A tryptophan, with its broad indole ring, lies among the mostly nonpolar strand residues that form this site on imidazoleglycerol-phosphate dehydratase from an Actinomycetes bacterium. The binder is a nanobody. Structures and outcomes here all come from prediction, and no affinity has been measured.

Target sequence: MDRTQTGVRVALAAQGSANVATGLTVLDHLVNELARSGGFKVALEVAPDSPDEAVAAAGNALGVAFRDRLAPPASGIGWALAPAAEALAAAALERDDDARLVTNVDFSGQRVGGLNTDVTSRFLRELAEAASLNLHVRLLEGTDPQHVLTAIFKAVGAALGQACRLAPPSEEEGT

Starting nanobody: QVQLQESGGGLVQAGGSLRLSCAASGNIRGLYVMGWYRQAPGKEREFVAAISFDGQTAYADSVKGRFTISRDNAKNTVYLQMNSLKPEDTAVYYCASIIGEYWGQGTQVTVSS

Numbering runs sequentially along each chain, without an antibody scheme. Changes are always in the nanobody, and each design is compared with the reference, the best design so far.

Q: In CDR3, E101 forms a salt bridge with the target's R138. What follows from E to G at position 101?

A: Predicted binding is improved, and this becomes the reference. G101 only grazes R138, while the binder's V33 gains contact with the target's A90. The salt bridge is evidently dispensable; perhaps glycine lets the loop settle more comfortably.

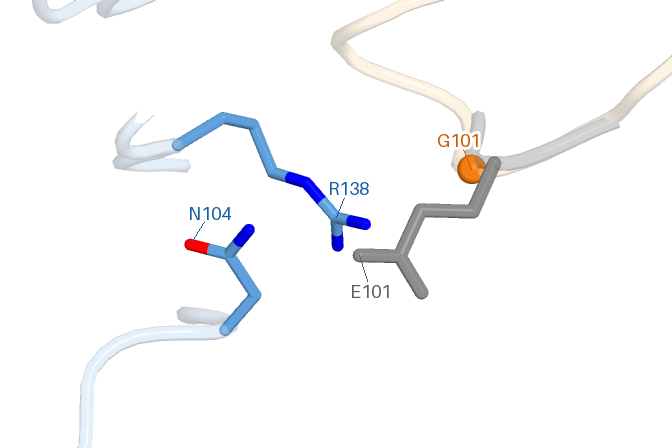
E to G at position 101 near the target's N104 and R138, with old side chains gray, new ones orange and target residues blue. Each close-up shows one of several predicted models, with close polar atoms joined by dashes; the text goes by what most predictions agree on, which may be fewer bonds.

Q: Q56 in CDR2 lies against the target's L81 and hydrogen-bonds to its backbone. How does Q to Y at position 56 fare?

A: It is a far poorer predicted binder, with no reliable placement on the target. A rigid ring probably cannot reproduce the amide's bond to the backbone.

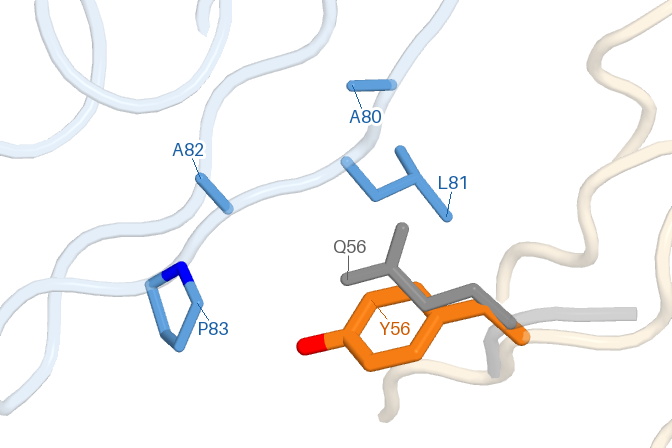
Q to Y at position 56, beside the target's A80, L81, A82 and P83.

Q: I99 in CDR3 rests on the target's A90, A91, A92 and H136. What about I to L at position 99?

A: The change is predicted to impair binding severely, and the pose becomes uncertain. Leucine is the same size but branches farther from the backbone, so shape seems to matter on this alanine-rich patch.

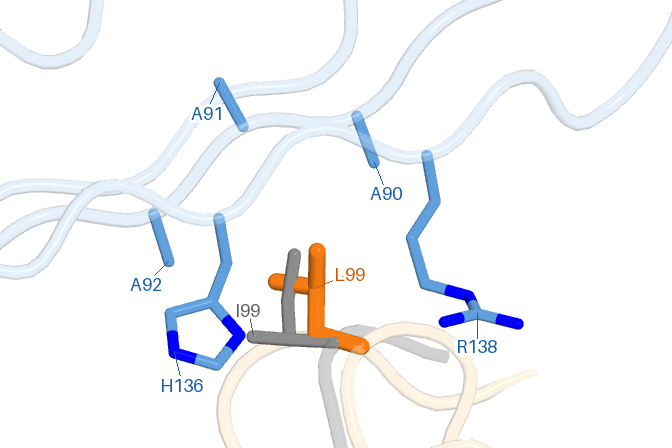
I to L at position 99, with the target's A90 to A92, H136 and R138.

Q: F53 in CDR2 leans on the target's W79. What does F to W at position 53 do?

A: Predicted binding is essentially unchanged, and the reference stays. W53 also meets W79, and its larger ring finds no additional partner.

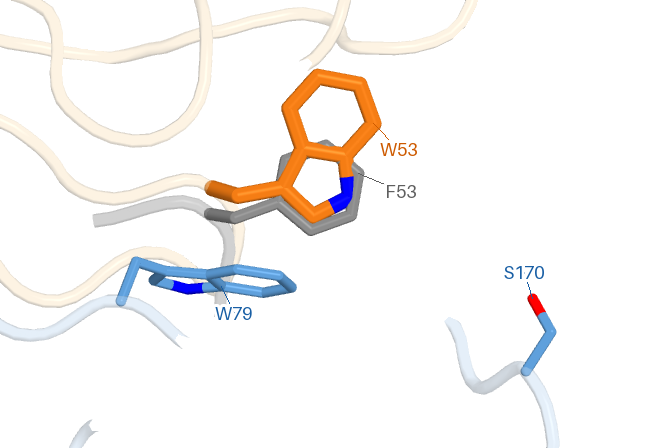
F to W at position 53, near the target's W79 and S170.

Q: R29 in CDR1 pairs with the target's E94 by charge and touches H136. How does R to F at position 29 compare?

A: The design is superior by the score and becomes the reference. F29 spreads across the target's A92, L93, E94 and H136. Covering this surface with a flat ring appears to be worth more than the salt bridge.

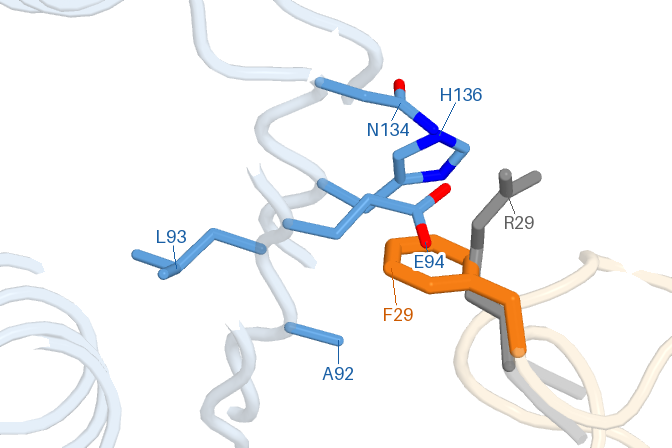
R to F at position 29, with the target's A92 to E94, N134 and H136.

Q: With F29 lying on those residues, what comes of F to Y at position 29?

A: Predicted binding is sharply reduced, so F29 stays. Y29 keeps the same packing and adds hydrogen bonds to the target's backbone at A92 and N134. These contacts do not explain the drop.

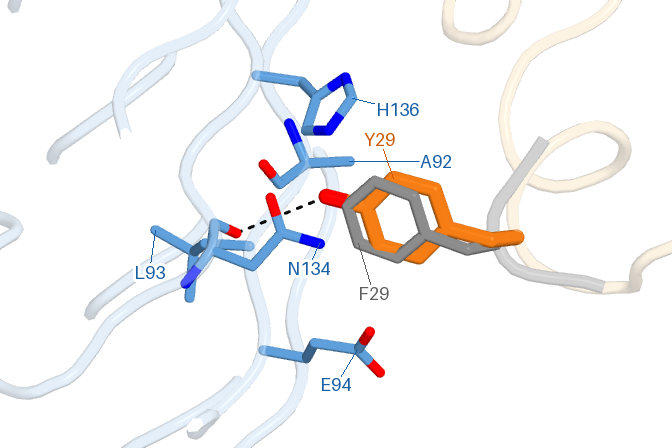
F to Y at position 29, with the target's A92 to E94, N134 and H136.

Q: The binder's A50 touches the target's L81, I98 lies on R138 and L140 with a backbone hydrogen bond to R138, and G101 grazes R138. What happens with A to T at position 50, I to F at position 98 and G to Q at position 101?

A: The design is far inferior by the score and has no dependable pose. Every new side chain is larger, so crowding is plausible, but no single change can be blamed.

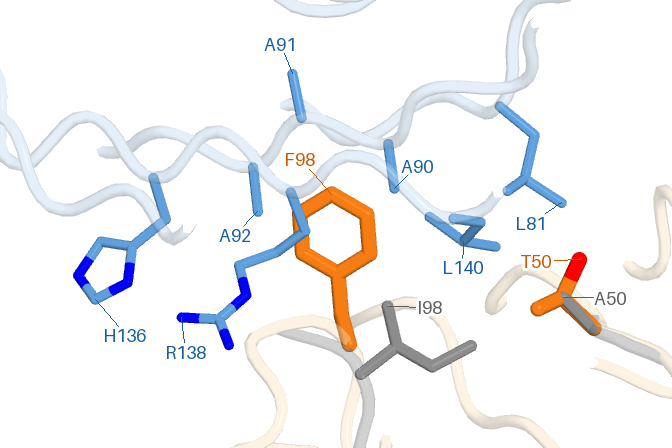
I to F at position 98 and A to T at position 50, laid onto the reference's pose near the target's L81, R138 and L140.

Q: The binder's F53 meets W79, Q56 bonds to L81, and I98 covers R138 and L140. What about F to V at position 53, Q to V at position 56 and I to M at position 98?

A: Together they are predicted to impair binding greatly, and no convincing complex emerges. Valine cannot make the side-chain hydrogen bond of Q56, though either other change may contribute.

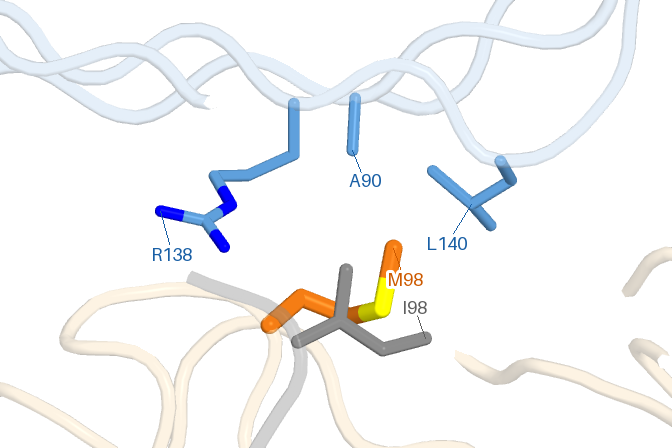
I to M at position 98, laid onto the reference's pose by the target's A90, R138 and L140.

Q: In CDR1, I28 and G30 make no lasting contact, while Y32 lies on the target's I77 and W79. What follows from I to P at position 28, G to L at position 30 and Y to L at position 32?

A: This is a better predicted binder, and all three changes enter the reference. P28 stays clear of the target, L30 brushes H136, and L32 keeps I77 and W79. The binder's V33 loses A90, and I99 loses A90 and A91. A stiffer loop might explain the gain, but the credit cannot be divided.

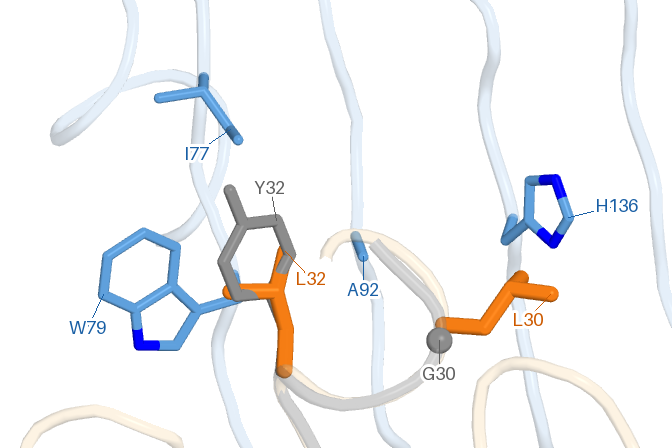
Y to L at position 32 and G to L at position 30, with the target's I77, W79, A92 and H136.

Q: The binder's F29 covers A92 to E94 and H136, S52 skims W79 and L81, and I99 rests on A92 and H136, bonding to the latter through the backbone. How do F to L at position 29, S to N at position 52 and I to L at position 99 fare?

A: Predicted binding is much reduced, with no trustworthy pose. L99 was damaging alone earlier and may suffice to explain this.

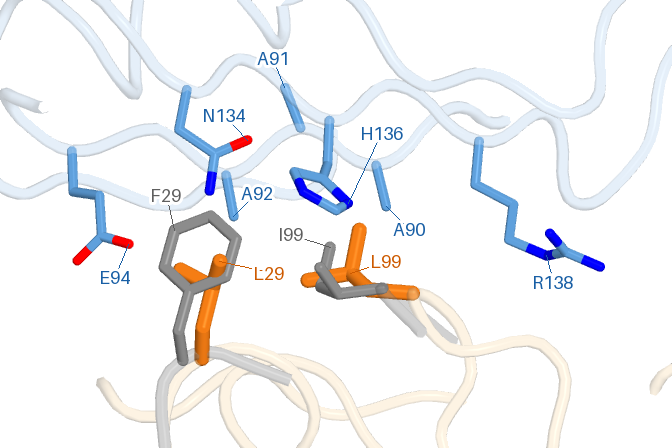
I to L at position 99 and F to L at position 29, near the target's A92, E94, H136 and R138.

Q: F53 still leans on the target's W79. What does F to H at position 53 do?

A: The score is about level, and F53 is kept. H53 holds the same contact, suggesting that aromatic rings of differing size and polarity serve here.

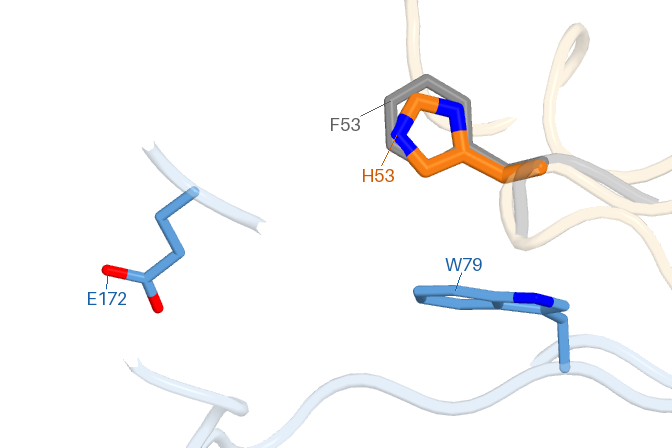
F to H at position 53, near the target's W79 and E172.

Q: F29 lies over the target's A92, L93, E94 and H136. What about F to K at position 29?

A: It is a much poorer predicted binder. K29 forms a salt bridge with E94 but leaves the rest of the patch. As with arginine, charge seems not to make up for the ring's coverage.

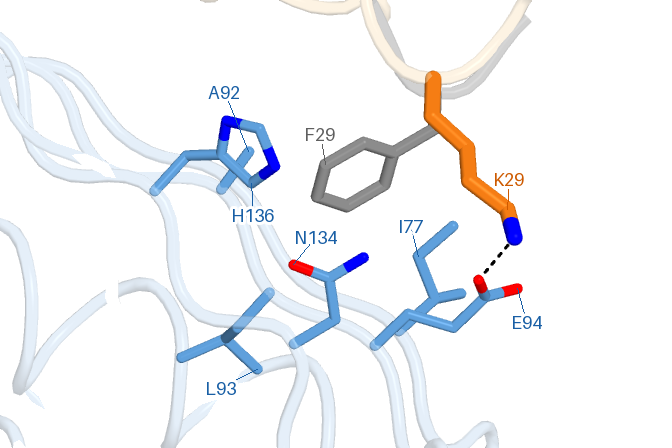
K replacing F at position 29, with the target's A92 to E94 and H136.

Q: F29 covers that patch, L32 touches the target's I77 and W79, and I99 sits on A92 and H136. What comes of F to N at position 29, L to F at position 32 and I to L at position 99?

A: The design is greatly inferior by the score, and its placement is unresolved. L99 and the loss of the ring at 29 are both suspects, so little is learned about F32.

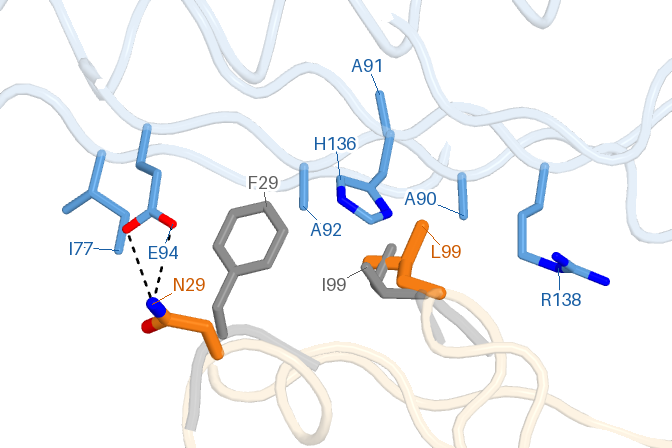
I to L at position 99 and F to N at position 29, near the target's I77, A92, E94 and H136.

Q: F29 keeps its contacts in the remodelled CDR1. How does F to Y at position 29 fare in this setting?

A: Predicted binding is roughly unchanged, and the reference stands. Y29 makes the same contacts as in its earlier test, plus a hydrogen bond to the target's H136. Its effect may depend on the surrounding loop, but in neither setting does it beat phenylalanine.

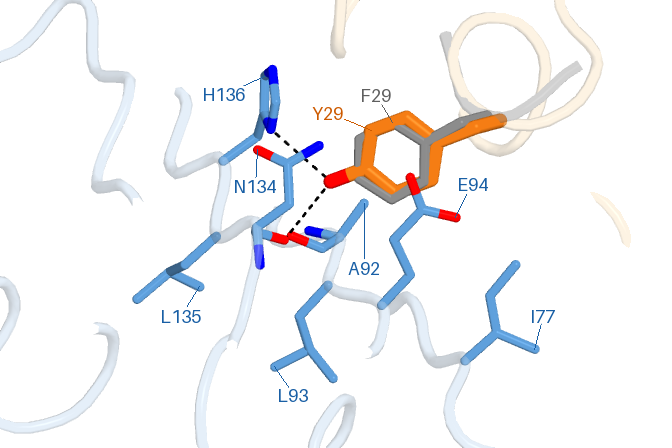
F to Y at position 29, with the target's I77, A92 to E94 and N134 to H136.

Q: The binder's L32 touches I77 and W79, I51 grazes L81, and I98 lies on R138 and L140. What follows from L to M at position 32, I to Y at position 51 and I to M at position 98?

A: Predicted binding is strongly reduced. M32 loses I77, Y51 has no steady contact, and M98 keeps L140 and the backbone bond but stops packing against R138. Thinner packing may be the cause, though the changes are not separated.

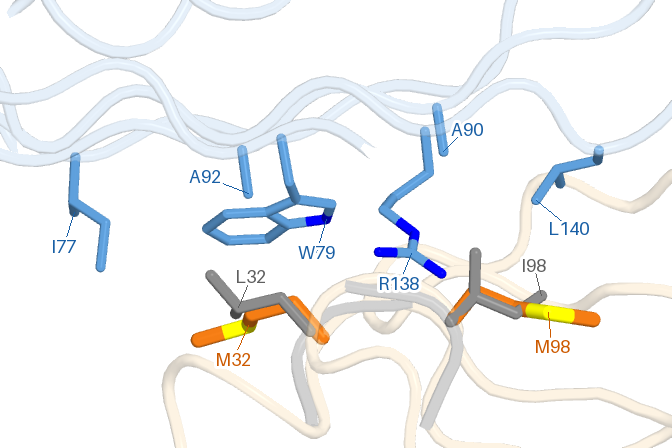
I to M at position 98 and L to M at position 32, with the target's I77, W79, R138 and L140.

Q: F29 spans the target's A92 to E94 and H136. What does F to P at position 29 do?

A: It is predicted to impair binding heavily. P29 reaches only E94, although the binder's I99 regains A91. Proline is probably too short to cover the patch, and it may also distort the loop.

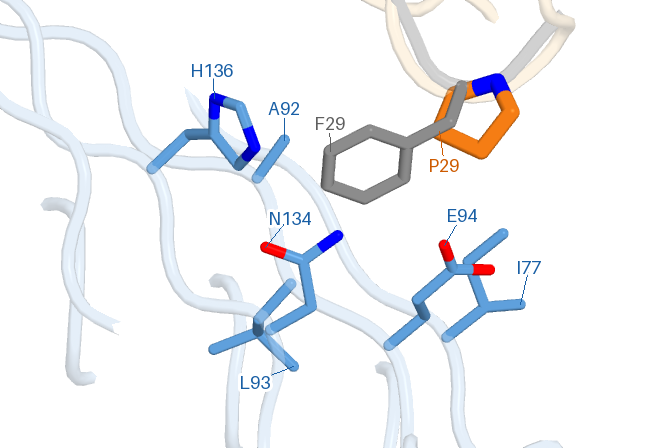
F to P at position 29, with the target's A92 to E94 and H136.

Q: V33 in CDR1 touches the target's L81. How does V to I at position 33 compare?

A: The score hardly moves, and V33 stays. I33 reaches W79, A80 and A90 as well as L81, so wider contact does not guarantee a gain.

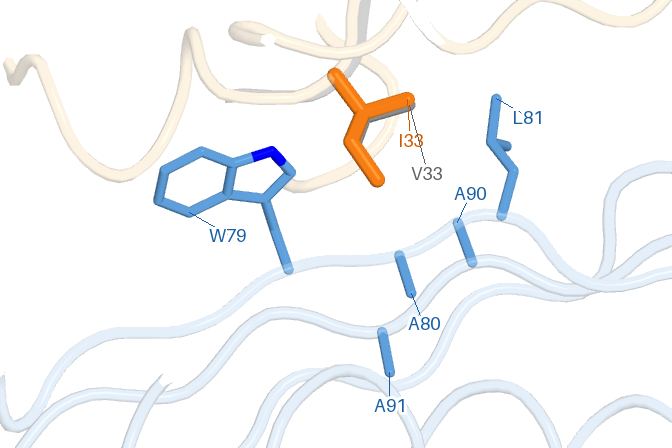
V to I at position 33, with the target's W79 to L81, A90 and A91.

The best design carries P28, F29, L30, L32 and G101. It is a far better predicted binder than the start, and its interface is modelled with confidence.

Final nanobody: QVQLQESGGGLVQAGGSLRLSCAASGNPFLLLVMGWYRQAPGKEREFVAAISFDGQTAYADSVKGRFTISRDNAKNTVYLQMNSLKPEDTAVYYCASIIGGYWGQGTQVTVSS

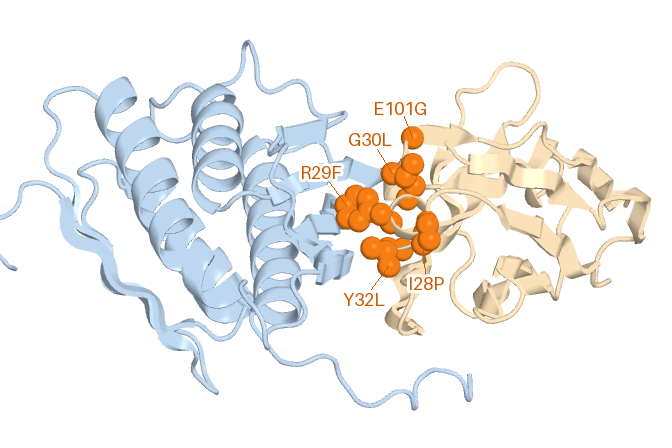
The whole final complex, target pale blue and binder pale orange, with side chains that differ from the start as orange spheres.

For this target, the predictions favor close nonpolar packing across the strands, supported by hydrogen bonds. They favor phenylalanine at binder position 29 over the target's A92 to E94 and H136, isoleucine at 99 on A92 and H136, and glutamine at 56 for the backbone of L81. Around the target's W79, F, W or H serves at 53, and leucine suits 32 alongside P28 and L30. Position 33 accepts V or I, and glycine is preferred to glutamate at 101.

The binder's I98 on R138 and L140 is worth keeping, though it is only replaced in combinations. F47 on the target's L88, L140 and E141, A58 on L88, and D54 bonding to W79 and Q162 also carry the modelled interface but go untested. The predictions argue against leucine at 99, tyrosine at 56, proline at 29, and giving up the ring at 29 for a salt bridge.